# Shaping a nanobody against a PepSY domain

The surface this nanobody covers belongs to a PepSY domain-containing protein from Roseobacteraceae. It combines one face of a helix with a neighboring loop, mixing acidic, polar and hydrophobic side chains. All structures and binding outcomes here come from computation, and none has been measured.

Target sequence: MSKLLLSTAAVLMLAAPAFAEDMKCNVPDQTTWMSQEDLTTMYVEQGYEVKNIKIDEGCYEIYGIDANGERVEIYVDPVTGIPVDAMSEESSDS

Starting nanobody: QVQLVESGGGLVQAGGSLRLSCAASGSISNAYAAGWYRQAPGKQRELVAAINSAGIIKYADSVKGRFTLSRDNAKNTVYLQMNSLKPEDTAVYYCNVMLRRSYWGQGTQVTVSS

Structure prediction before any mutation:
């Protein structure tokens, strides 16, 4: 009677699931990003009141109040400070 | 107060080219950003291409390699050269300049027929 006993196989479970990149911004090297202080200055000089800046979907997301007193949420490219989509201007009617 | 006047839109066949121009009534050399956004029917307005005060240009992924943004500060004008146009490029194109506030043009229609 011969039994083949193989040593325990090492389980290399290093495969991370691949997620689809669905982010608005894809600039992972944060050393290239504009500082939040500079971004705040840029928008304040445009007449915004900046209340908060978050990182979301790989972008800076500016929470604030525009020059007309309306609340805004603006996704901006973190390297350039350029809005990546238009601000929500659905209230074009009175 | 800055007024922006867009021109160069129109109807073009797929694979064709158009050049959009945005002439500003005042200096844009100190703009924090200047460029083009577009809005297709039933969609939100989206960035096409813009240049910041450092001279760095951001392009939308969908237009990269086909569109070229340029700025002529002496003429206070921003250009968008659109090559290899596709039906999905059909939209109203808006000039935007960020100075002390955001200025928008009234838009120019671009229609790309298949």
């Amino acid at each position: 009677m011969s039994k083949l006993l193989l040593s325990t196989a090492a389980v290399l479970m290093l495969a991370a699931p691949a997620f689809a990149e669905d982010m608005k911004c894809n600039v992972p090297d944060q050393t290239t990003w504009m500082s939040q202080e500079d971004l705040t200055t840029m928008y304040v000089e445009q007449g915004y009141e900046v209340k908060n800046i978050k990182i979301d979907e790989g972008c800076y997301e500016i929470y604030g109040i525009d020059a007309n007193g309306e609340r805004v949420e603006i996704y901006v490219d973190p390297v350039t400070g350029i809005p990546v989509d238009a601000m929500s201007e659905e209230s074009s009617d009175s | 107060q800055v007024q922006l006047v867009e021109s160069g839109g129109g109807l073009v066949q797929a694979g064709g080219s158009l050049r959009l121009s945005c002439a500003a009534s005042g200096s844009i050399s100190n703009a924090y950003a200047a460029g083009w956004y577009r809005q297709a029917p039933g969609k939100q307005r989206e960035l096409v291409a813009a240049i910041n005060s450092a001279g760095i240009i951001k392009y939308a992924d969908s237009v990269k390699g086909r569109f070229t943004l340029s700025r002529d500060n002496a003429k206070n004008t921003v250009y968008l050269q659109m090559n290899s146009l596709k039906p999905e490029d059909t939209a109203v194109y808006y000039c935007n300049v960020m100075l002390r506030r955001s200025y928008w043009g009234q838009g120019t229609q671009v229609t790309v027929s298949s």

Numbering runs sequentially along each chain, not by an antibody scheme. Initially, the binder's Tyr32 in CDR1 and the backbone of its CDR3 meet the target's helix at Met42 and Gln46. CDR2 and the framework cover the target's loop from Asp77 to Ala86. Every mutation is in the binder, and each design is made from and compared with the best so far, the incumbent.

## CDR1, CDR3 and the helix

When it comes to Y32K+L99Y, predicted binding to the target gets worse. In the incumbent, Tyr32 rests against the target's Met42 and Gln46, and the Leu99 backbone hydrogen-bonds to Gln46. The variant cannot be placed reliably. Losing the ring may matter, but either mutation could be responsible, and both are dropped.

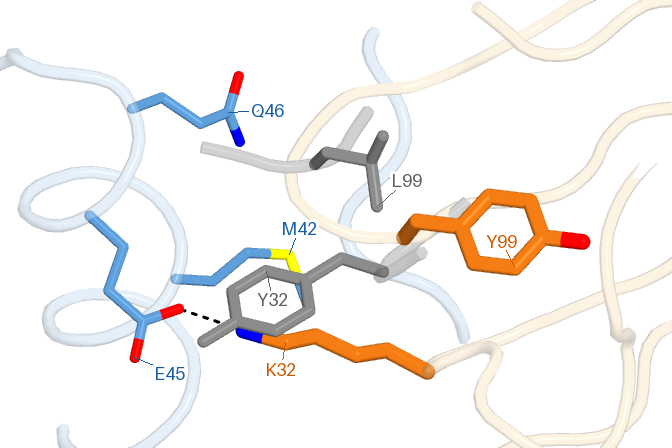
Y32K+L99Y beside the target's Met42, Glu45 and Gln46, with old side chains gray, new ones orange and target residues blue. Here and below, any dashes link polar atoms that lie close in one sampled model; a bond that most other predictions lack is treated as absent in the text.

Introduce A54E+S102H and what you get is an improvement in predicted binding. Position 54 in CDR2 has no lasting target contact before or after. In CDR3, His102 just reaches the target's Gln46, where serine had no stable partner. So faint a contact hardly explains the gain, but this design becomes the incumbent.

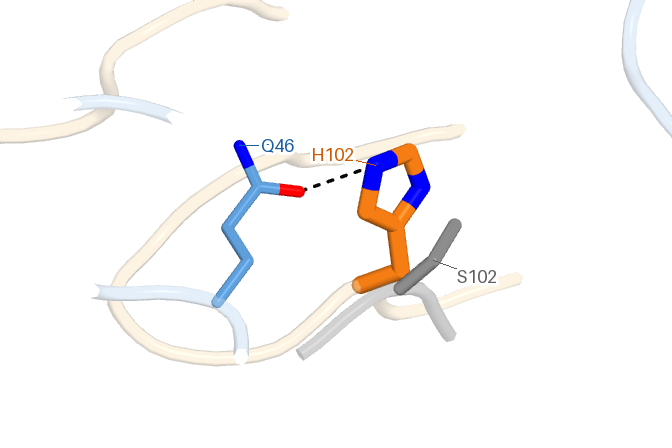
S102H near the target's Gln46.

## CDR2 and the Asp77 loop

According to the structural model, N30S+I56Y+K58S greatly increases binding to the target. Position 30 stays clear of the interface. Ile56 lay against the target's Thr80, whereas Tyr56 meets its Thr32. Ser58 replaces lysine's salt bridge to the target's Asp77 with a hydrogen bond and also packs against Val79.

The binder shifts, bringing its Tyr37 onto the target's Ile82, Ala50 onto Thr80, and Asn52 into a hydrogen bond with the Val79 backbone, while Met98 leaves Pro83. A shorter residue at 58 may let CDR2 settle closer, although the credit cannot be divided. All three mutations carry forward.

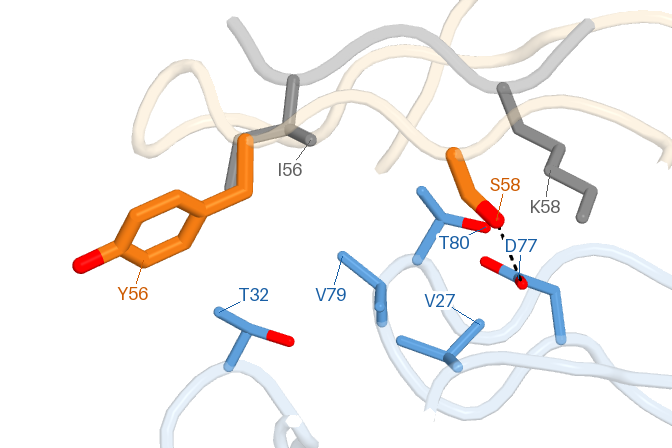
K58S and I56Y with the target's Thr32, Asp77, Val79 and Thr80.

The predicted interaction between the target and the A33D+S58L+L99I variant suffers badly, and no dependable pose emerges. Aspartate puts a charge where Ala33 touched the target's hydrophobic Ile82, and leucine removes the hydroxyl that bonded to Asp77. Leu99 had only grazed Gln46. The first two changes are plausible culprits, and the incumbent stays.

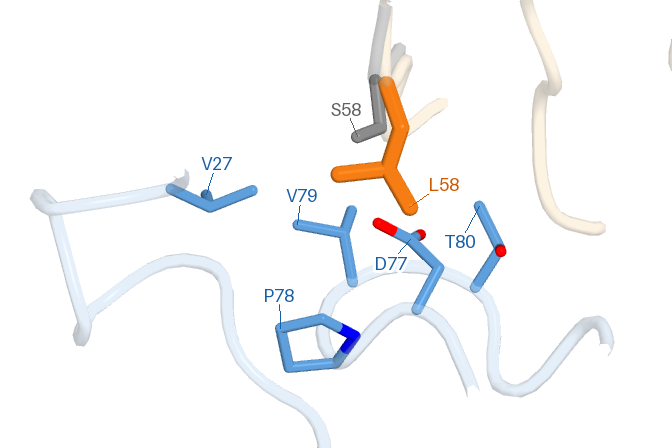
S58L laid onto the earlier pose, near the target's Asp77, Val79 and Thr80.

## Around Glu45 and Gln46

Now, when it comes to M98S, predicted binding gets much better. Met98 in CDR3 was packed against the target's Met42, Gln46 and Ile82; serine instead hydrogen-bonds to Gln46. The binder's Tyr32 gains packing against Glu45, Leu47 reaches Asp77, and the Leu99 backbone bonds to Gln46, though His102 leaves Pro83.

This single mutation earns the credit and joins the incumbent. A small polar side chain probably lets CDR3 approach the helix while satisfying the glutamine's amide.

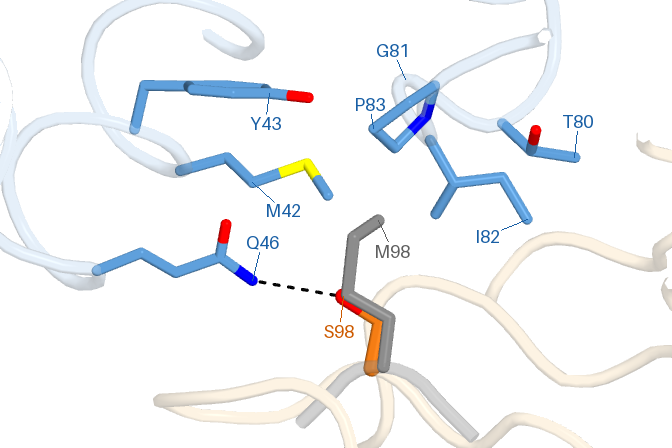
M98S among the target's Met42, Gln46, Ile82 and Pro83.

Introduce I51T+R100N and the model gives a steep decline in binding. Thr51 loses isoleucine's light touch on the target's Thr80. Arg100 lay against Glu45, whereas Asn100 only skims the helix. The binder moves, taking its Tyr32 from Glu45 toward Met34 and Asp38 and breaking the hydrogen bond from its Tyr37 to the Pro83 backbone. Arginine's length and charge may suit the acidic site. Neither mutation is kept.

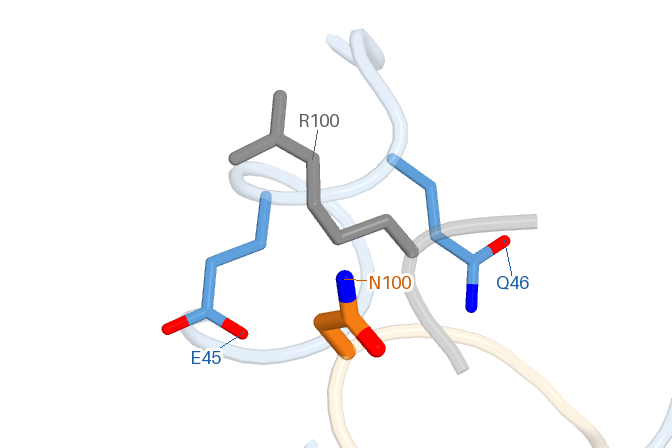
R100N near the target's Glu45 and Gln46.

According to the model, Y32E+A33T sharply decreases binding. Tyr32 packed against the target's Met42 and Glu45 and hydrogen-bonded to the latter. Glu32 touches Gln46 but brings its negative charge close to Glu45, which is likely repulsive. Thr33 only brushes Met42 and Ile82, where alanine sat against Thr80 and Ile82. The pose shifts, and the incumbent stands.

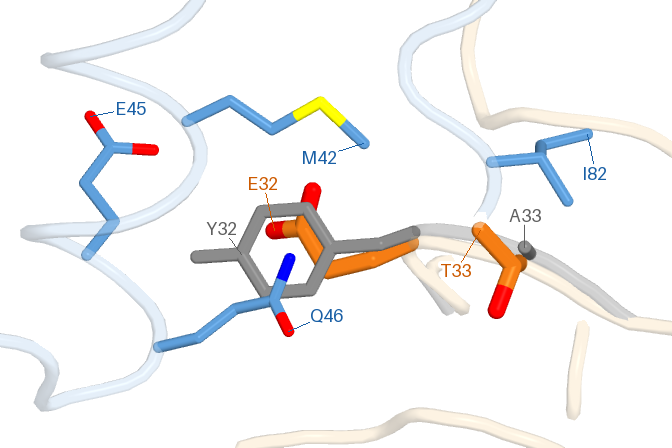
Y32E+A33T with the target's Met42, Glu45, Gln46 and Ile82, the old binder laid onto the new pose.

## Along Val79 and Thr80

The computed interaction with the N52G+N96F variant suffers heavily. Asn52 hydrogen-bonded to the target's Val79 backbone and packed against Val79 and Thr80; glycine keeps none of this. Phe96 presses on Thr80 and Ile82, where asparagine scarcely touched Ile82. The binder shifts and its Tyr37 loses the bond to Pro83, so the added hydrophobic contact apparently cannot compensate. The pair is discarded.

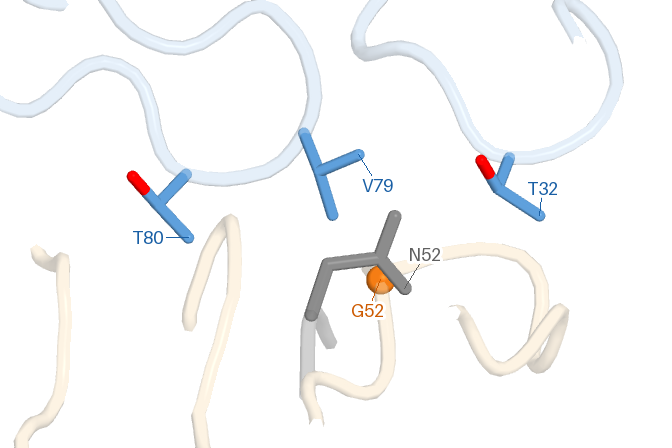
N52G near the target's Thr32, Val79 and Thr80.

As for I57L+S58W, predicted binding gets far worse, with no credible placement of the binder. Ile57 had only glancing contact with the target's Val79, but Ser58 both packed there and bonded to Asp77. Tryptophan is probably too bulky for that space, though Leu57 may contribute. The incumbent remains.

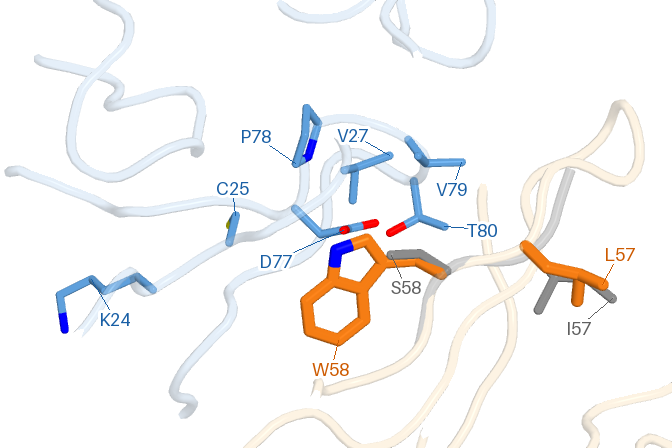
I57L+S58W laid onto the earlier pose, near the target's Val27, Asp77 and Val79.

Introduce I51D+L99N and the result is a large decline in predicted binding, again without a trustworthy pose. Ile51 hardly touched the target's Thr80, and Leu99 bonded to Gln46 through its backbone, so direct contacts explain little. These hydrophobic side chains may instead support the binder's own loops. Both are retained.

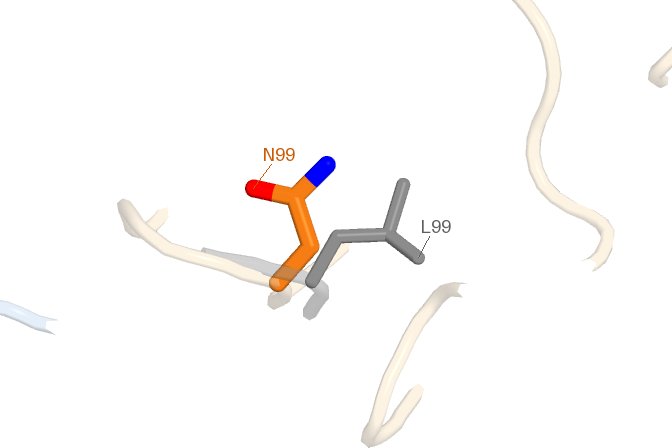
L99N, with no target residue close enough to be drawn.

According to the structural model, S58L alone greatly decreases binding. The incumbent's serine bonds to the target's Asp77 beside Val79, while the leucine variant finds no reliable pose and is set aside. This mutation is therefore enough to account for the loss in the earlier design that contained it. Leucine is larger and cannot donate a side-chain hydrogen bond, and either property could matter.

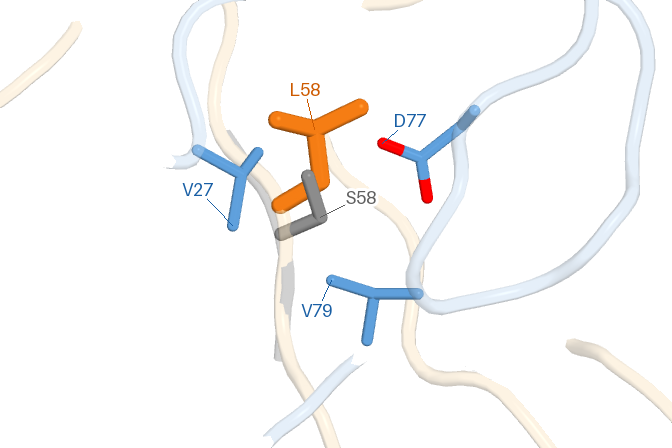
S58L laid onto the earlier pose, with the target's Val27, Asp77 and Val79.

## The Met42 face of the helix

The modelled interaction between the target and the S98G+L99Y variant suffers severely. Both positions lose their hydrogen bonds to the target's Gln46 and merely graze Met42. The binder's Tyr32 slides from Glu45 toward Met34 and Asp38, and its Tyr37 trades the Pro83 backbone for Thr80. The bonds to Gln46 may help fix the binder's position along the helix. The incumbent is unchanged.

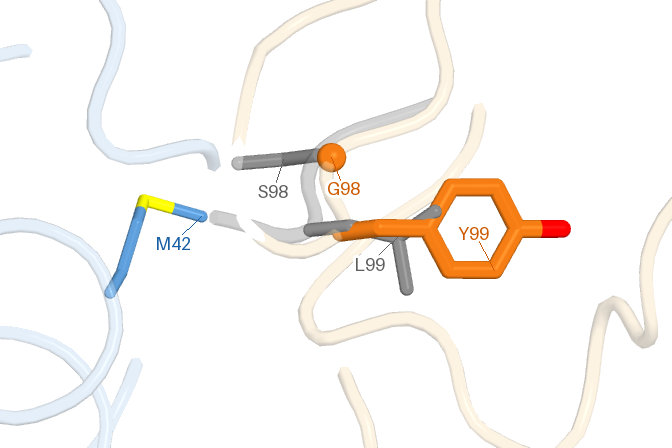
S98G+L99Y near the target's Met42, the old binder laid onto the new pose.

Now, when it comes to Y32F+S98A, predicted binding gets much worse. Each mutation deletes a hydroxyl, removing the hydrogen bonds to the target's Glu45 and Gln46, respectively. Phe32 lies against Met34, Asp38, Thr41 and Met42 in a displaced pose, and Ala98 only brushes Met42 and Thr80. Ring packing and small size seem insufficient without the polar groups, although their separate contributions are unknown. Neither change advances.

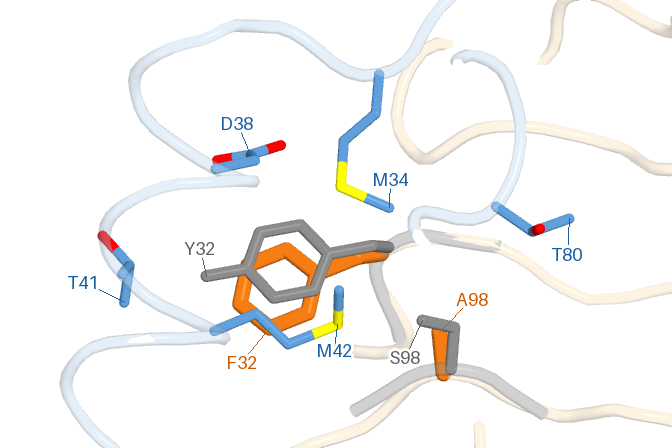
Y32F+S98A with the target's Met34, Asp38, Thr41, Met42 and Thr80, the old binder laid onto the new pose.

Introduce Y32D+A50S+I51H and what you get is a major decline in predicted binding. Aspartate removes the ring that covered the target's Met42 and would place acid near Glu45. Ala50 had packed against Thr80, which Ile51 lightly touched. With no dependable pose, charge repulsion is only one possible cause. The incumbent holds.

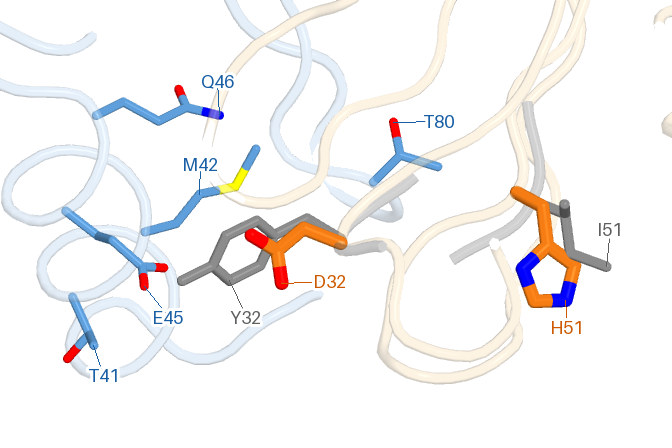
Y32D and I51H laid onto the earlier pose, near the target's Met42, Glu45, Gln46 and Thr80.

## Across loop and helix

According to the model, A50T+I57V strongly decreases binding. Thr50 keeps alanine's contact with the target's Thr80 and adds Val79, while position 57 exchanges a faint touch on Val79 for one on the target's Thr32. The binder shifts, separating its Tyr32 from Glu45 and Ala33 from Ile82. Extra bulk at 50 may displace the whole binding face. Both mutations are dropped.

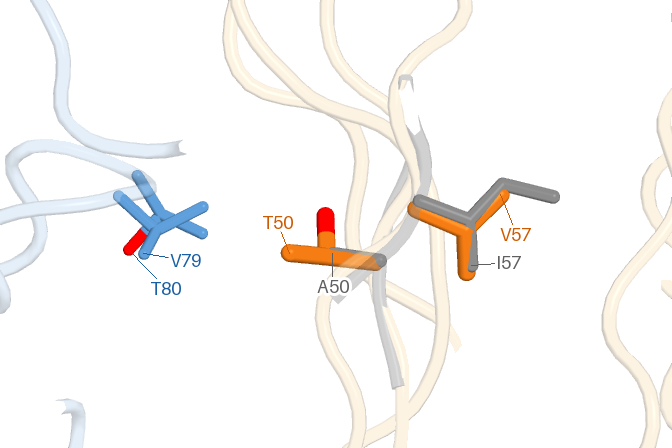
A50T+I57V with the target's Val79 and Thr80, the old binder laid onto the new pose.

The predicted interaction with the Y32F+S58N variant suffers greatly. Phe32 loses the bond to the target's Glu45 and lies against Asp38, Thr41 and Met42. Asn58 still touches Val79 but hydrogen-bonds to the target's Thr32 instead of Asp77, and the binder's Tyr37 leaves Pro83 as the pose moves. Being polar may not suffice at 58, though Phe32 confounds the comparison. The incumbent stays.

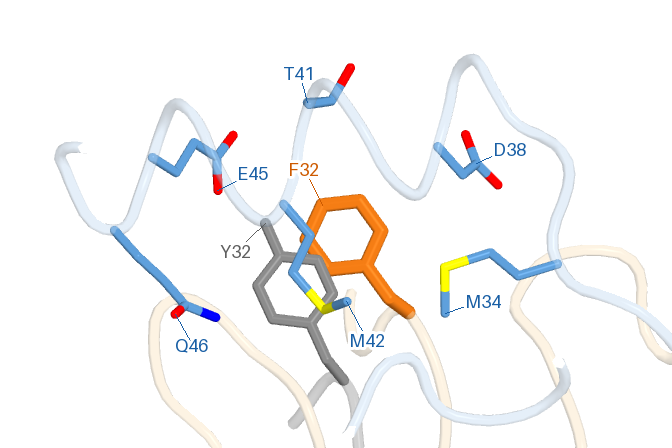
Y32F near the target's Asp38, Thr41, Met42 and Glu45.

With I57M+L99T+H102Y, predicted binding gets far worse. Tyr102 spreads over the target's Met42, Ile82, Pro83 and Ala86, where histidine packed on Ile82. However, Thr99 loses the backbone bond to Gln46, and Met57 only skims the target's Thr32 instead of Val79. The binder also loses packing from Tyr32 to Glu45, Tyr37 to Pro83 and Asp61 to Asn26. These losses appear to outweigh the broader ring contact, and the design is discarded.

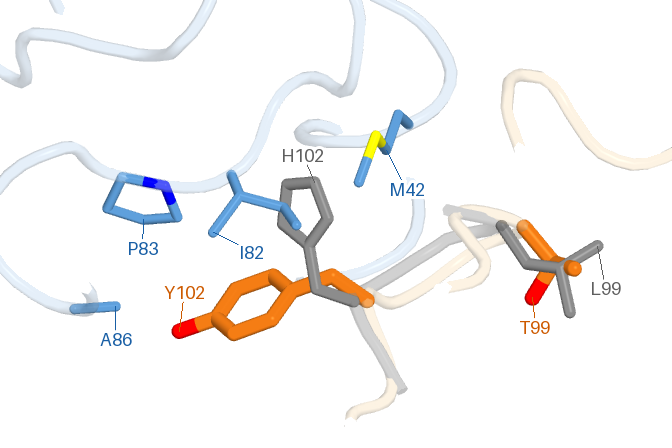
H102Y and L99T with the target's Met42, Ile82, Pro83 and Ala86, the old binder laid onto the new pose.

Introduce R100V and the computed result is a large decline in binding. Valine still packs against the target's Glu45, and its backbone bonds to Gln46. Yet the binder shifts, breaking the hydrogen bonds from its Tyr32 to Glu45 and its Tyr37 to the Pro83 backbone. As with Asn100, a shorter, neutral residue seems unable to hold the pose. Arg100 stays.

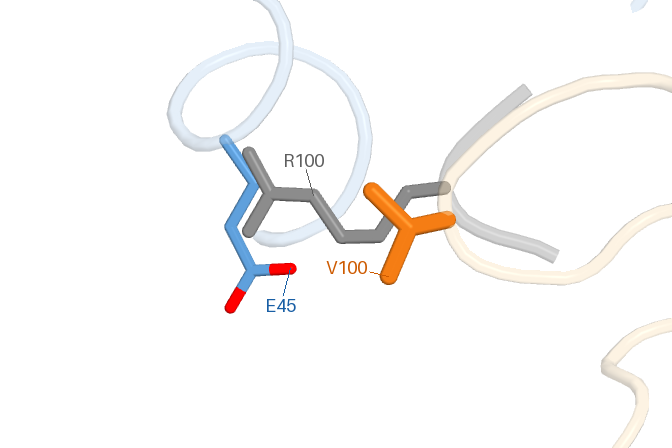
R100V near the target's Glu45, the old binder laid onto the new pose.

## The whole interface

The best design is the incumbent established by M98S, carrying N30S+A54E+I56Y+K58S+M98S+S102H. Its interface is modelled with confidence, and it is predicted to bind far better than the starting nanobody.

Final nanobody: QVQLVESGGGLVQAGGSLRLSCAASGSISSAYAAGWYRQAPGKQRELVAAINSEGYISYADSVKGRFTLSRDNAKNTVYLQMNSLKPEDTAVYYCNVSLRRHYWGQGTQVTVSS

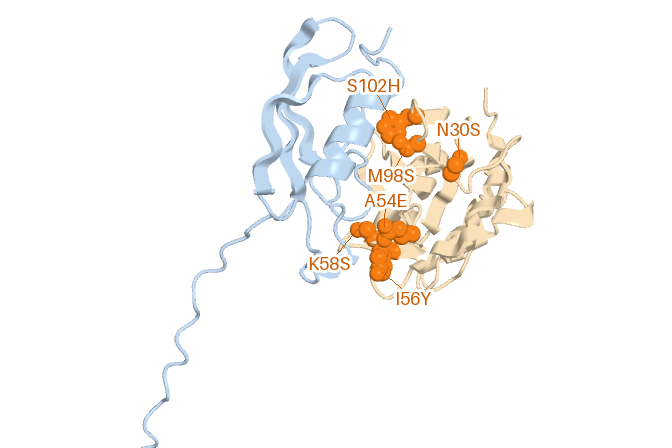
The final complex, with the target pale blue, the binder pale orange and side chains that differ from the start as orange spheres.

At the target's helix, the predictions favor a hydroxyl-bearing ring at binder position 32 for Met42 and Glu45, a small hydrogen-bonding serine at 98 for Gln46, and a long, positive arginine at 100 beside Glu45. They also favor keeping Leu99, whose backbone bonds to Gln46, although it was never varied alone.

Along the target's loop, they favor serine at binder position 58 for Asp77, asparagine at 52 for the Val79 backbone, and compact alanines at 33 and 50 against Thr80 and Ile82. Tyr56 covers the target's Thr32. The binder's framework residues Tyr37, Arg45 and Leu47, never mutated here, hydrogen-bond to the backbone of Pro83, Ala86 and Val84, respectively.

The predictions argue most directly against leucine at 58, methionine at 98 and valine at 100. Combined mutations also caution against acid near Glu45, removing the hydroxyls at 32 and 98, and adding bulk against Thr80 and Ile82. Overall, they favor small, well-placed polar groups that let the binder hold helix and loop together, over extra packing that displaces it.